The target is an Fe2OG dioxygenase domain-containing protein from Spirochaetia.

Target sequence: MGLKDWEAFYSVYRPGSYYRRHIDNFRGKNRRIITFILYLNQNWEKQKGGQLRIYWDPGKASPSSNPGASGIPESRKEIIVSSENDVLKWQECYLDIEPVAGRLVVFYAPELEHEVLPCFSDRYCITGWLRR

Starting minibinder: MRVVRVRLRPSDDGGELAMPPDELERLLRDRGIVLIVDVPGPSIDPEAVVETLRAAREIPAGELWLVVRATRDGAAPFEFVRPRR

Predicted structure:
């Protein structure tokens, strides 16, 4: 079925605020299908924190952590694979997105795992969902 | 997962990204895309953005197109609208 409605909120994260790692619509517990986030922070410097950290499947990580490969995760991965007891030991694959004004981030709410890192200045955004 | 980055430039022809909701959902779900759209230019006016969202409240979500527009004033570069003819 198609999308039926939407919601949106103007949000402020005060210094020291964060949002721990989650999926917006984990296991279909709500109607949120598409997440959109419009960032509003002028002159945001990396030292202010507040990055949106998005995660992806570590099974795609290269054992060598090839630093020159296009599309390489921002974190290094260590993958240890044994023949009978495959042991995946890796750093998490993630990408940090700065919450700079004029940036719109859009993703699939039921599957994308993400967090907001601690911020050290007031951090503004408009967050919303298209819902089924 | 793929991250797709789009940087808009103000122009009569090229300063707009418009996506119907069905296509947007397919890209995000089926292709595993995180879409990042950057609108260069002046500061965004959050009250103007909220007003465009409120104006869209009467449009059913299945008819909403996501439109991102790079304008010289930058006040409300993001809106949901019914597609124009």
């Amino acid at each position: 079925m198609g999308l039926k409605d939407w919601e949106a909120f103007y949000s402020v994260y005060r210094p020291g605020s964060y949002y721990r790692r989650h999926i917006d619509n984990f296991r279909g517990k709500n109607r949120r299908i598409i997440t959109f986030i419009l960032y509003l922070n002028q002159n945001w410097e990396k030292q202010k924190g507040g990055q949106l950290r998005i995660y992806w499947d570590p099974g795609k990580a290269s054992p060598s952590s090839n630093p020159g490969a296009s599309g390489i995760p921002e974190s290094r991965k260590e993958i240890i694979v044994s023949s009978e007891n495959d042991v995946l030991k890796w750093q998490e694959c993630y990408l940090d997105i700065e919450p700079v004004a004029g940036r719109l981030v859009v993703f699939y709410a039921p599957e994308l795992e993400h967090e907001v890192l601690p911020c050290f200045s007031d951090r503004y955004c408009i967050t919303g969902w298209l819902r089924r | 997962m793929r991250v797709v980055r789009v940087r808009l430039r103000p122009s009569d022809d090229g300063g707009e990204l418009a996506m119907p909701p069905d296509e947007l959902e397919r890209l995000l779900r089926d292709r595993g895309i995180v879409l990042i759209v950057d609108v260069p230019g002046p500061s965004i006016d959050p009250e103007a953005v909220v007003e465009t969202l409120r104006a869209a409240r009467e449009i059913p979500a299945g008819e909403l197109w996501l439109v991102v527009r790079a304008t010289r004033d930058g006040a409300a570069p993001f809106e949901f609208v019914r597609p124009r003819r």

All structures and effects on binding described here are computed, not measured in the lab.

## Step 1: Val37Ile, Leu53Trp, Phe78Tyr

In the starting binder, Val37 pairs its backbone with target Leu104, Leu53 in helix 2 touches target Trp6, and Phe78 in strand 5 covers target Phe36, Leu38 and Leu104. For these replacements, the model expects binding to fall, so the starting sequence remains the working design.

Ile37 adds side-chain contact with target Leu104. Trp53 leaves target Trp6 for Ala8, Phe36, Leu38 and Ile126, while Tyr78 leaves target Phe36 and hydrogen bonds to the Gly102 backbone. Binder Ile44, Pro46 and Val49 lose contacts, suggesting that the added bulk unsettles helix 2.

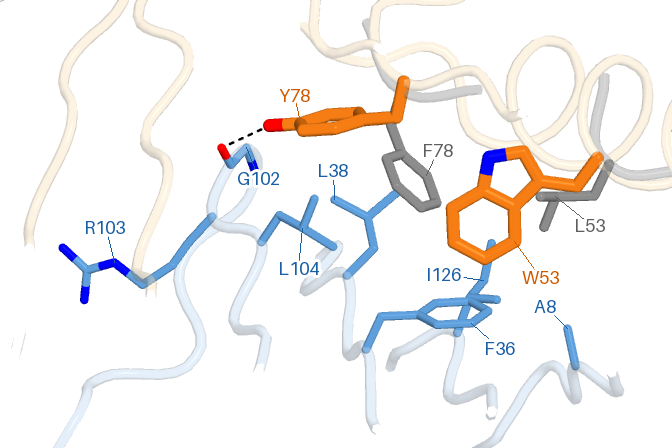
Phe78Tyr and Leu53Trp, with old side chains in gray overlaid on the new pose, new ones in orange, and target residues including Phe36, Leu38 and Gly102 in blue. Only one of the repeated predictions is pictured each time, with dashes for its possible hydrogen bonds; the text goes by what most predictions agree on, which may be fewer bonds.

## Step 2: Leu35Lys, Val37Trp, Ser43Asn

Binder Leu35 and Val37, in strand 3, make backbone hydrogen bonds to target Val106 and Leu104, and loop residue Ser43 grazes target Gln42. Predicted affinity is sharply down, and the replacements are dropped.

The backbone bonds survive, and Asn43 hydrogen bonds to target Gln42. However, Lys35 loses leucine's packing against target Val106, and Trp37 spreads over target Leu104 and Val106 as binder Leu66 loses contact. A charge and a bulky ring may fit poorly along this nonpolar strand.

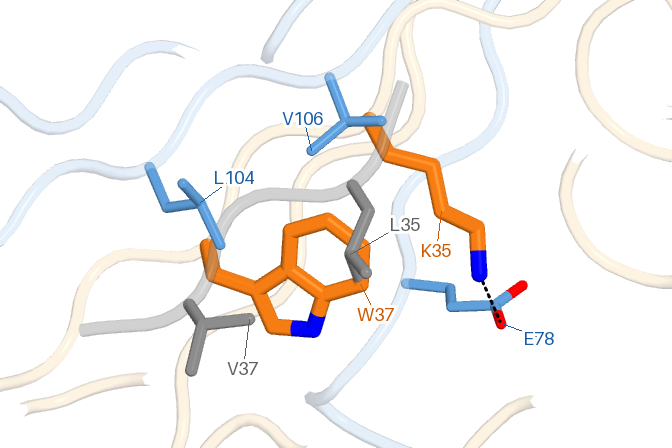
Val37Trp and Leu35Lys with target Glu78, Leu104 and Val106.

## Step 3: Arg29Leu, Leu35Ile, Ile36Ala

Binder Arg29, in helix 1, touches target Tyr108 near the like-charged Arg132. In strand 3, Leu35 rests on target Val106, and Ile36 on target Ile97 and Arg103. Introduced into the working design, the replacements produce a large predicted loss in binding and are not kept.

Leu29 removes the charge repulsion, but Ile35 retains only its backbone bond and Ala36 hardly reaches the target. The likely lesson is that strand pairing needs support from side chains.

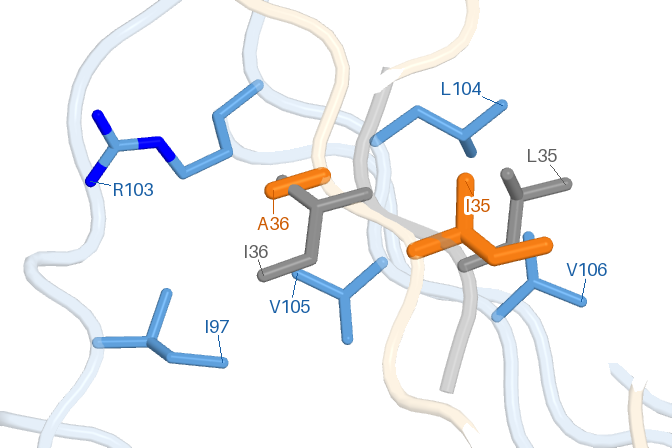
Leu35Ile and Ile36Ala with target Ile97 and Arg103 through Val106.

## Step 4: Met1Leu, Glu25Met, Ile44Asn

Binder Met1 touches target Ile54 and Trp56. Glu25 in helix 1 meets target Ile33 and forms a salt bridge with Arg132, and loop residue Ile44 lies against target Leu40 and Gly102. Checked in silico, the set looks like a wash, and the working design stays.

Leu1 keeps only target Trp56, and Asn44 hydrogen bonds to the target Gly102 backbone. Met25 trades the salt bridge for wider nonpolar contact, including target Leu3, Ile34 and Tyr108. Gains and losses may cancel.

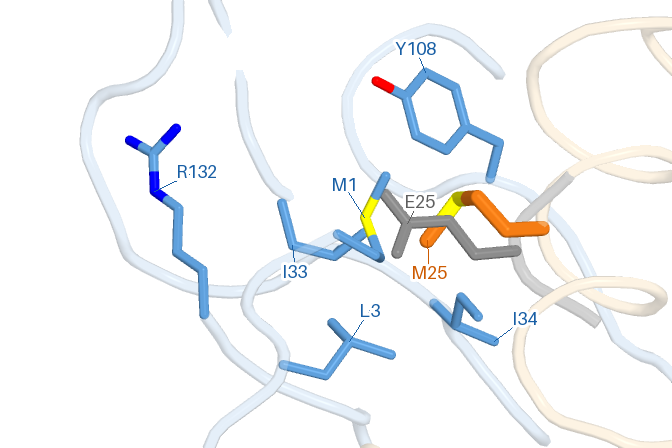
Glu25Met with target Met1, Leu3, Ile33, Ile34, Tyr108 and Arg132.

## Step 5: Pro21Ile, Pro46Ala, Glu63Asp

Binder Pro21 in helix 1 only skims target Leu3 and Ile34, Pro46 in helix 2 touches target Tyr10 and Leu40, and loop residue Glu63 has no lasting contact. The computed verdict is improved binding, and all three replacements enter the working design.

Ile21 reaches target Leu3 and Leu130, while Ala46 keeps only Tyr10 on the target. Binder Ile44 and Pro77 gain target Leu38, and binder Arg57 gains target Trp6. The larger nonpolar side chain at 21 plausibly helps, and removing prolines may let the helices settle, but no replacement is tested alone.

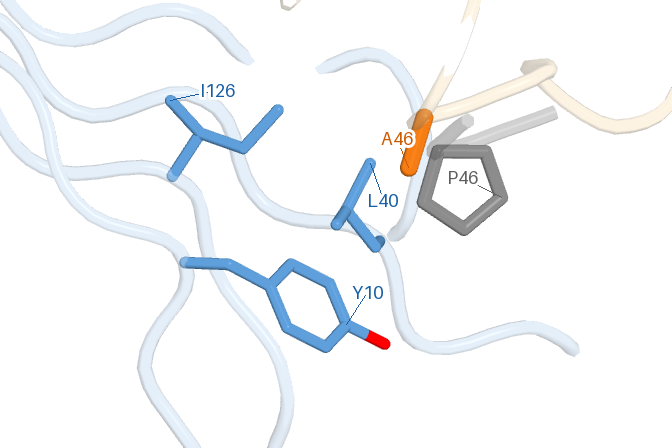
Pro46Ala with target Tyr10, Leu40 and Ile126.

## Step 6: Val3Gln, Arg29Trp, Ile44Met

Binder Val3 in strand 1 touches target Leu95, Arg29 touches target Tyr108, and Ile44 meets target Leu38, Leu40 and Gly102. Relative to the working design, these replacements weaken the modelled association and are discarded.

Each new side chain keeps its predecessor's partners, so the local contacts do not explain the result. The cost may be indirect: binder Val34 loses target Phe107 and Leu112, and binder Gly62 loses its backbone bond to target Leu3.

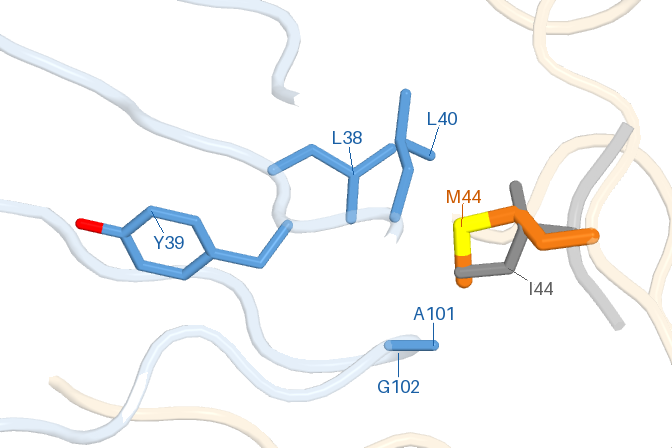
Ile44Met with target Leu38, Leu40 and Gly102.

## Step 7: Arg2Ile, Val3Phe

In binder strand 1, Arg2 brushes target Ser62 and Ser65, and Val3 sits against target Leu95. The model expects binding to hold with this pair, which is not adopted.

Ile2 only grazes target Val81. Phe3 adds target Ile54 and Trp56, but binder Met1 loses Ile54, so the ring may largely take over surface that is already covered.

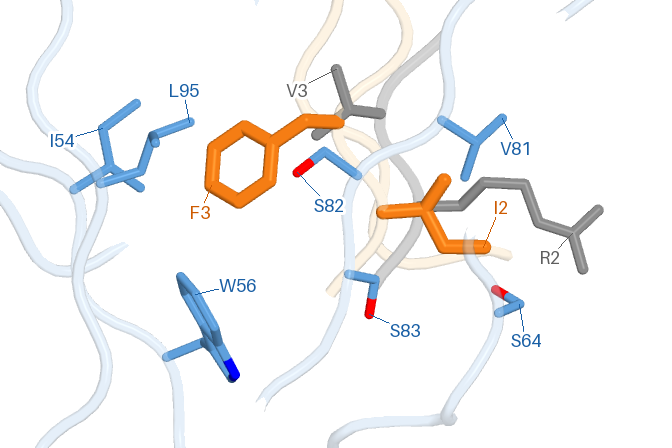
Val3Phe and Arg2Ile with target Ile54, Trp56, Val81 and Leu95.

## Step 8: Met1Ile, Phe80Val

Binder Met1 contacts target Ile54 and Trp56, and Phe80 in strand 5 contacts target Phe36 and Leu130. Predicted affinity is down, and neither replacement is kept.

Ile1 retains only target Trp56, and Val80 has no stable partner. Leu1 gives up the same contact in the neutral step 4, which points suspicion at Val80: valine is probably too short to reach the nonpolar patch.

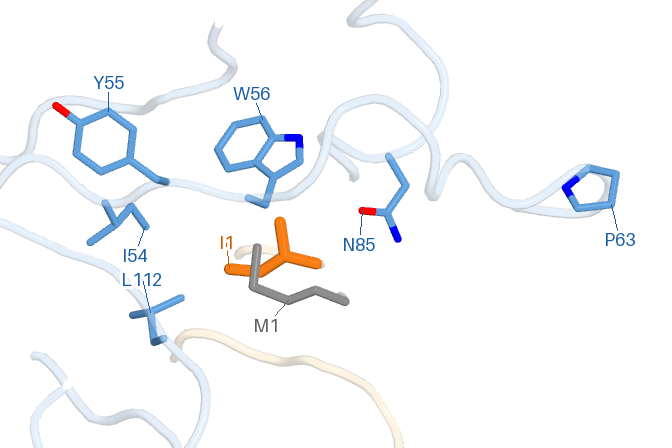
Met1Ile with target Ile54, Tyr55 and Trp56.

## Step 9: Glu25Val, Arg29Tyr

Binder Glu25 and Arg29 touch target Ile33 and Tyr108 respectively, and both lie near target Arg132. Introduced into the working design, the pair produces no net change in predicted binding and is left out.

Val25 contacts target Ile34, and Tyr29 stays on target Tyr108. The salt bridge and the repulsion disappear together, and may offset each other.

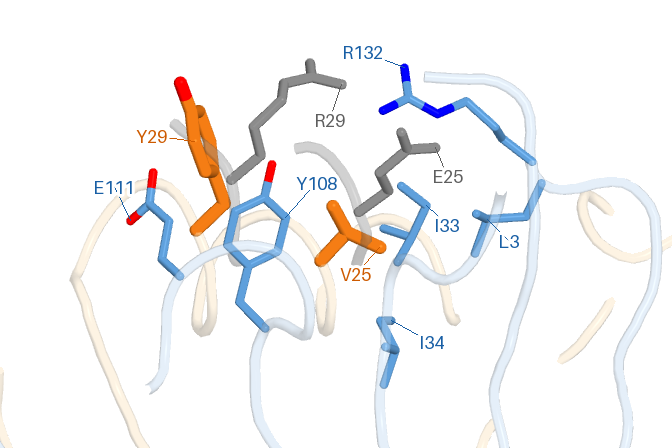
Glu25Val and Arg29Tyr with target Ile33, Ile34, Tyr108 and Arg132.

## Step 10: Ile33Tyr, Val39Glu, Phe80Tyr

In binder strand 3, Ile33 skims target Val106 and Phe107, and Val39 pairs with the target Gly102 backbone. Binder Phe80 covers target Phe36 and Leu130. Checked in silico, the set looks like a major downgrade and is dropped.

Tyr33 touches target Ser70 and hydrogen bonds to the Ala69 backbone. Glu39 keeps its pairing, but Tyr80 loses steady contact with the target. Placing a carboxylate and a hydroxyl near nonpolar surface is probably costly, since both prefer to stay hydrated.

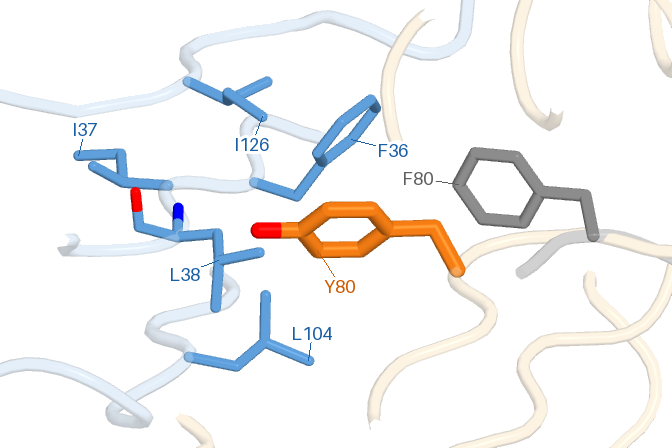
Phe80Tyr with target Phe36, Leu38 and Leu104, the old binder overlaid on the new pose.

## Step 11: Glu25Asn, Leu28Phe, Phe78Val

Binder Glu25 bridges to target Arg132, and its helix neighbor Leu28 nests among target Ile34, Val106, Phe107 and Tyr108. Binder Phe78 covers target Phe36, Leu38 and Leu104. The computed verdict is reduced binding, so the working design stands.

Asn25 touches target Leu3 and has no salt bridge, Phe28 loses target Phe107 and Tyr108, and Val78 loses target Phe36. Binder Leu24 also pulls away. Thinner packing at both helix 1 and strand 5 is a likely cause.

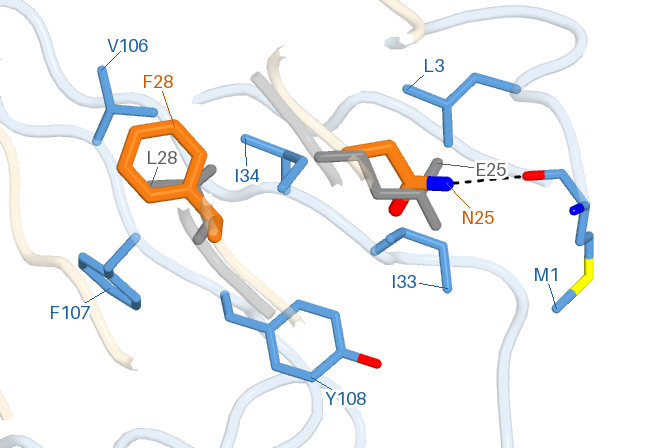
Leu28Phe and Glu25Asn with target Leu3, Ile34, Val106, Phe107 and Tyr108.

## Step 12: Ile21Met, Leu24Lys

In binder helix 1, Ile21 touches target Leu3 and Leu130, and Leu24 touches target Ile34 and Val106. Relative to the working design, the pair greatly weakens the predicted association and is rejected.

The binder shifts on the target. Met21 meets target Ile34 and Leu130, while Lys24 leaves the nonpolar patch and merely brushes target Ser70 and Gly71. Lysine's charge probably cannot be buried where leucine sits.

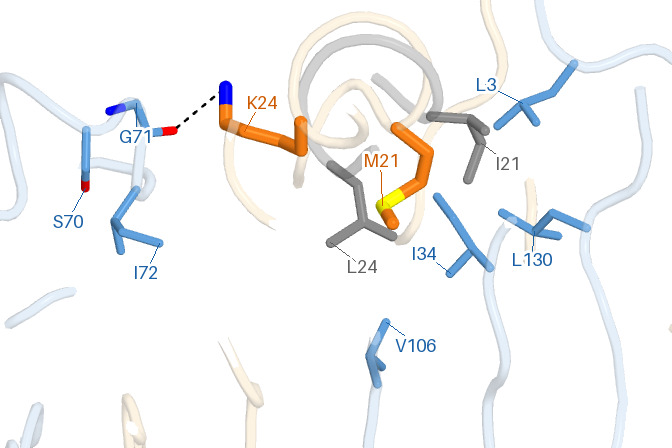
Ile21Met and Leu24Lys with target Ile34, Ser70, Val106 and Leu130, the old binder overlaid on the new pose.

## Step 13: Ile36Tyr, Val39Leu

In binder strand 3, Ile36 lies against target Ile97 and Arg103, and Val39 pairs with target Gly102. For these replacements, the model expects binding to fall steeply, and they are not kept.

Tyr36 adds a hydrogen bond to target Arg103, and Leu39 adds packing against target Gly102. Yet binder Leu24 loses target Val106, and binder Ile44 and Pro77 lose target Leu38. Larger side chains on this strand may disturb the fit around it.

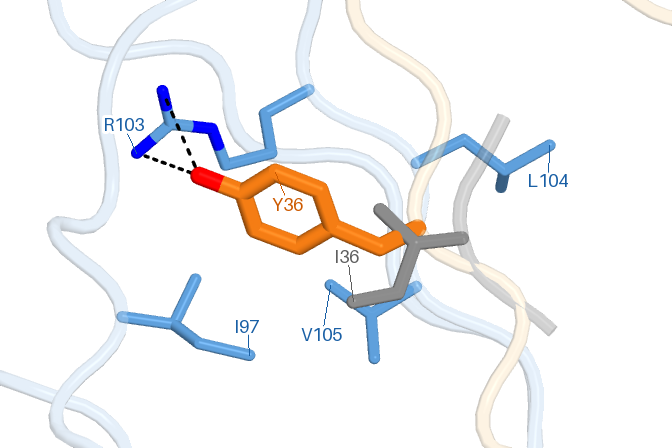
Ile36Tyr with target Ile97, Arg103, Leu104 and Val105.

## Step 14: Val50Met, Trp65Asp

Binder Val50 in helix 2 scarcely reaches target Ile126, and Trp65 in strand 4 has no lasting target contact. Predicted affinity is up, and both replacements join the working design.

Met50 lies against target Ala8 and Ile126. Binder Ala61 gains a backbone bond to target Leu3, and binder Phe80 gains target Trp6. The longer, flexible methionine plausibly fills a gap. Asp65 stays off the interface, though an indirect contribution cannot be excluded.

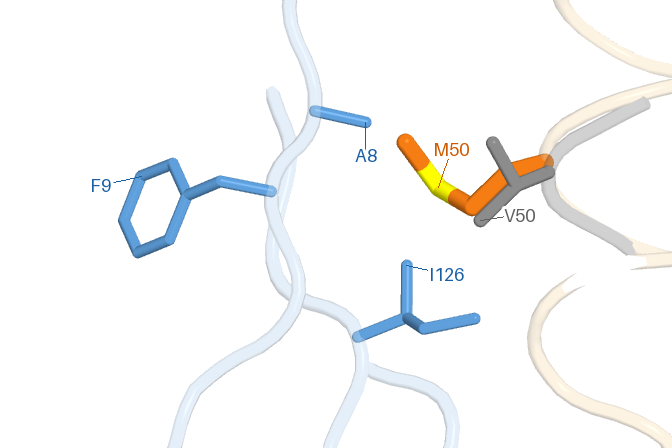
Val50Met with target Ala8, Phe9 and Ile126.

## Step 15: Gly15Ser, Ala61Pro

Both positions are in binder loops. Gly15 is off the interface, while Ala61 makes backbone bonds to target Leu3 and Lys4 and touches Leu3 and Asp5. In the working design, the pair produces no net change in computed binding and is not carried forward.

Ser15 finds no partner. Pro61, which has no amide hydrogen, loses the backbone bonds but adds packing with target Lys4 and Leu130, apparently an even trade.

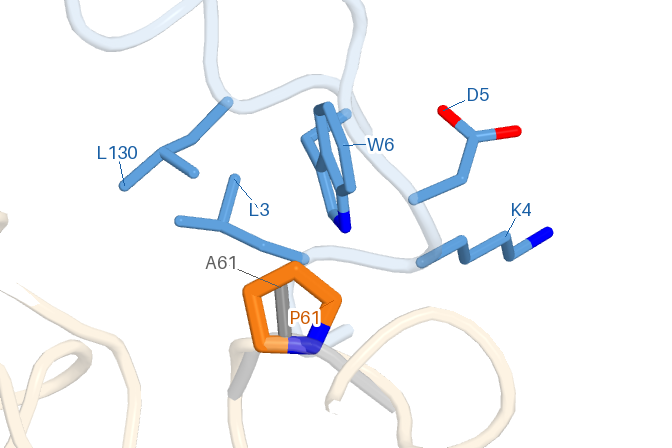
Ala61Pro with target Leu3, Lys4, Asp5 and Leu130, the old binder overlaid on the new pose.

## Step 16: Ala61Pro, Gly62Ser

Binder Ala61 bonds to the backbone of target Leu3 and Lys4, and its neighbor Gly62 to that of Leu3. Checked in silico, the pair looks neutral, and the working design is unchanged.

Pro61 again contacts target Leu3 through Asp5 and Leu130, while Ser62 only grazes Leu3. The loop's backbone bonds seem dispensable when proline supplies packing.

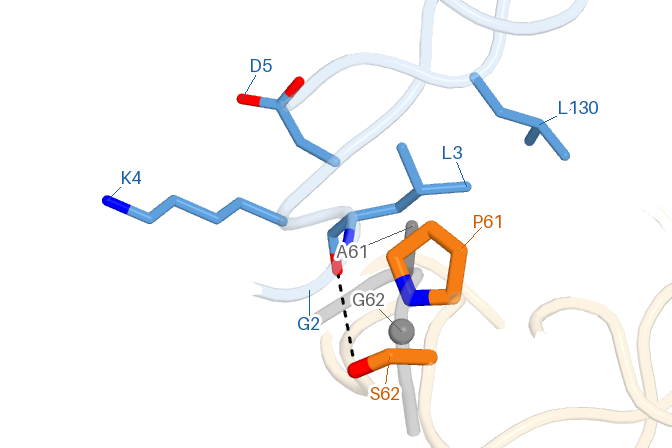
Ala61Pro and Gly62Ser with target Gly2 through Asp5 and Leu130.

## Step 17: Val4Leu, Ala61Pro

Binder Val4 in strand 1 has no stable target partner, and Ala61 runs along target Leu3 through Asp5. The computed verdict is essentially unchanged binding, and neither replacement is adopted.

Leu4 remains off the interface. Pro61 touches the same target stretch without reaching Leu130, and binder Phe80 loses target Trp6. These particular contacts appear to matter little here.

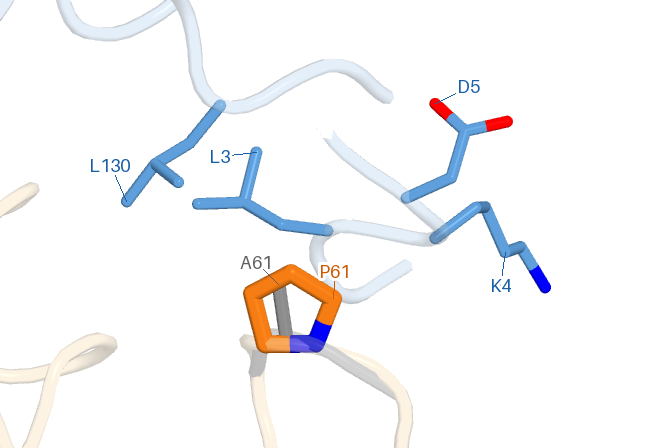
Ala61Pro with target Leu3, Lys4, Asp5 and Leu130, the old binder superposed on the new pose.

## Step 18: Leu28Phe, Phe80Leu

Binder Leu28 contacts target Ile34, Val106, Phe107 and Tyr108, and Phe80 contacts target Trp6, Phe36 and Leu130. The pair leaves the modelled association about level with the working design, which is retained.

Phe28 loses only target Tyr108, and Leu80 keeps only target Trp6. Binder Leu53 and Arg57 gain hydrogen bonds to that tryptophan, which may compensate. Unlike valine and tyrosine in earlier backgrounds, leucine at 80 stays in touch with the target, possibly explaining its tolerance.

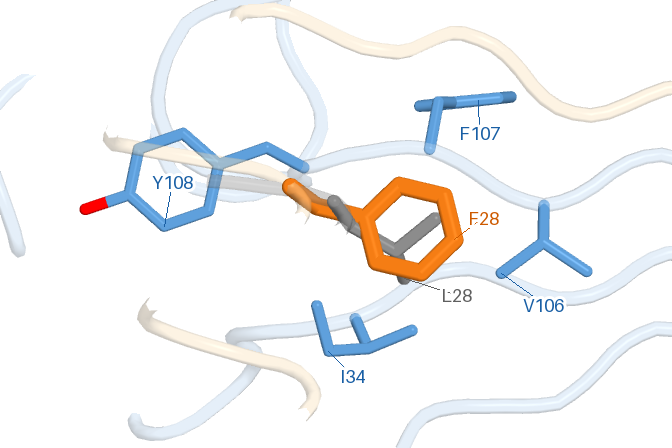
Leu28Phe with target Ile34, Val106, Phe107 and Tyr108.

## Step 19: Gly14Ala, Ala61Pro, Ala75Pro

Binder loop residues Gly14 and Ala75 are off the interface, while Ala61 pairs with target Leu3 and Lys4. The model expects binding to hold, and the set is not taken up.

Ala14 and Pro75 make no lasting contact, and Pro61 again exchanges backbone bonds for packing that includes target Leu130. These loop positions seem to accept stiffer residues without benefit.

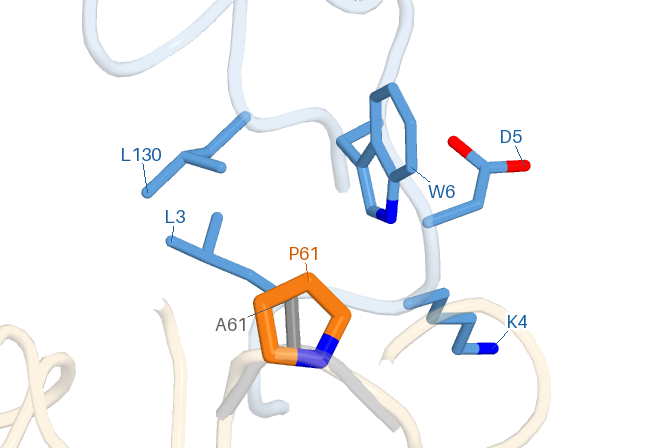
Ala61Pro with target Leu3 through Trp6 and Leu130, the old binder overlaid on the new pose.

## The resulting design

The best design is that of step 14, carrying Pro21Ile, Pro46Ala, Val50Met, Glu63Asp and Trp65Asp. Its predicted binding is far better than the starting binder's, and its interface is modelled with confidence.

Final sequence: MRVVRVRLRPSDDGGELAMPIDELERLLRDRGIVLIVDVPGPSIDAEAVMETLRAAREIPAGDLDLVVRATRDGAAPFEFVRPRR

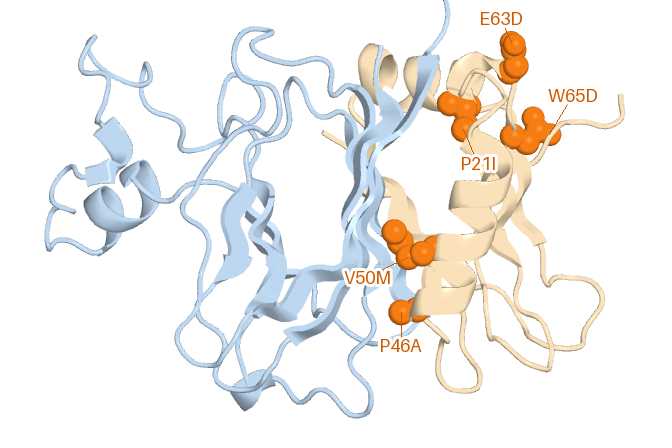
The final complex, with the target in pale blue, the binder in pale orange and side chains that differ from the start as orange spheres.

## What the target wants

The predictions favor a binder strand whose positions 35, 37 and 39 pair with the backbone of target Val106, Leu104 and Gly102. Moderate aliphatic side chains suit it, as in binder Leu35, Ile36, Val37 and Val39. Every step that alters this strand lowers predicted binding, though each involves several replacements.

Around the strand, the predictions favor nonpolar side chains long enough to reach the target. In binder helix 1, Ile21 meets target Leu130, and Leu24 and Leu28 cover the patch around target Ile34. In helix 2, a small Ala46 sits by target Tyr10, and Met50 reaches target Ala8 and Ile126. Binder Phe78 and Phe80 cover the surface around target Phe36, with leucine tolerated at 80 in one combination.

Binder positions 25, 29 and 61 accept some changes without predicted gain. The changes to avoid, judging from the combinations that lower predicted binding, are charge at binder positions 24, 35 or 39, aromatic bulk at 36 or 37, alanine at 36, tryptophan at 53, and valine or tyrosine at 78 or 80.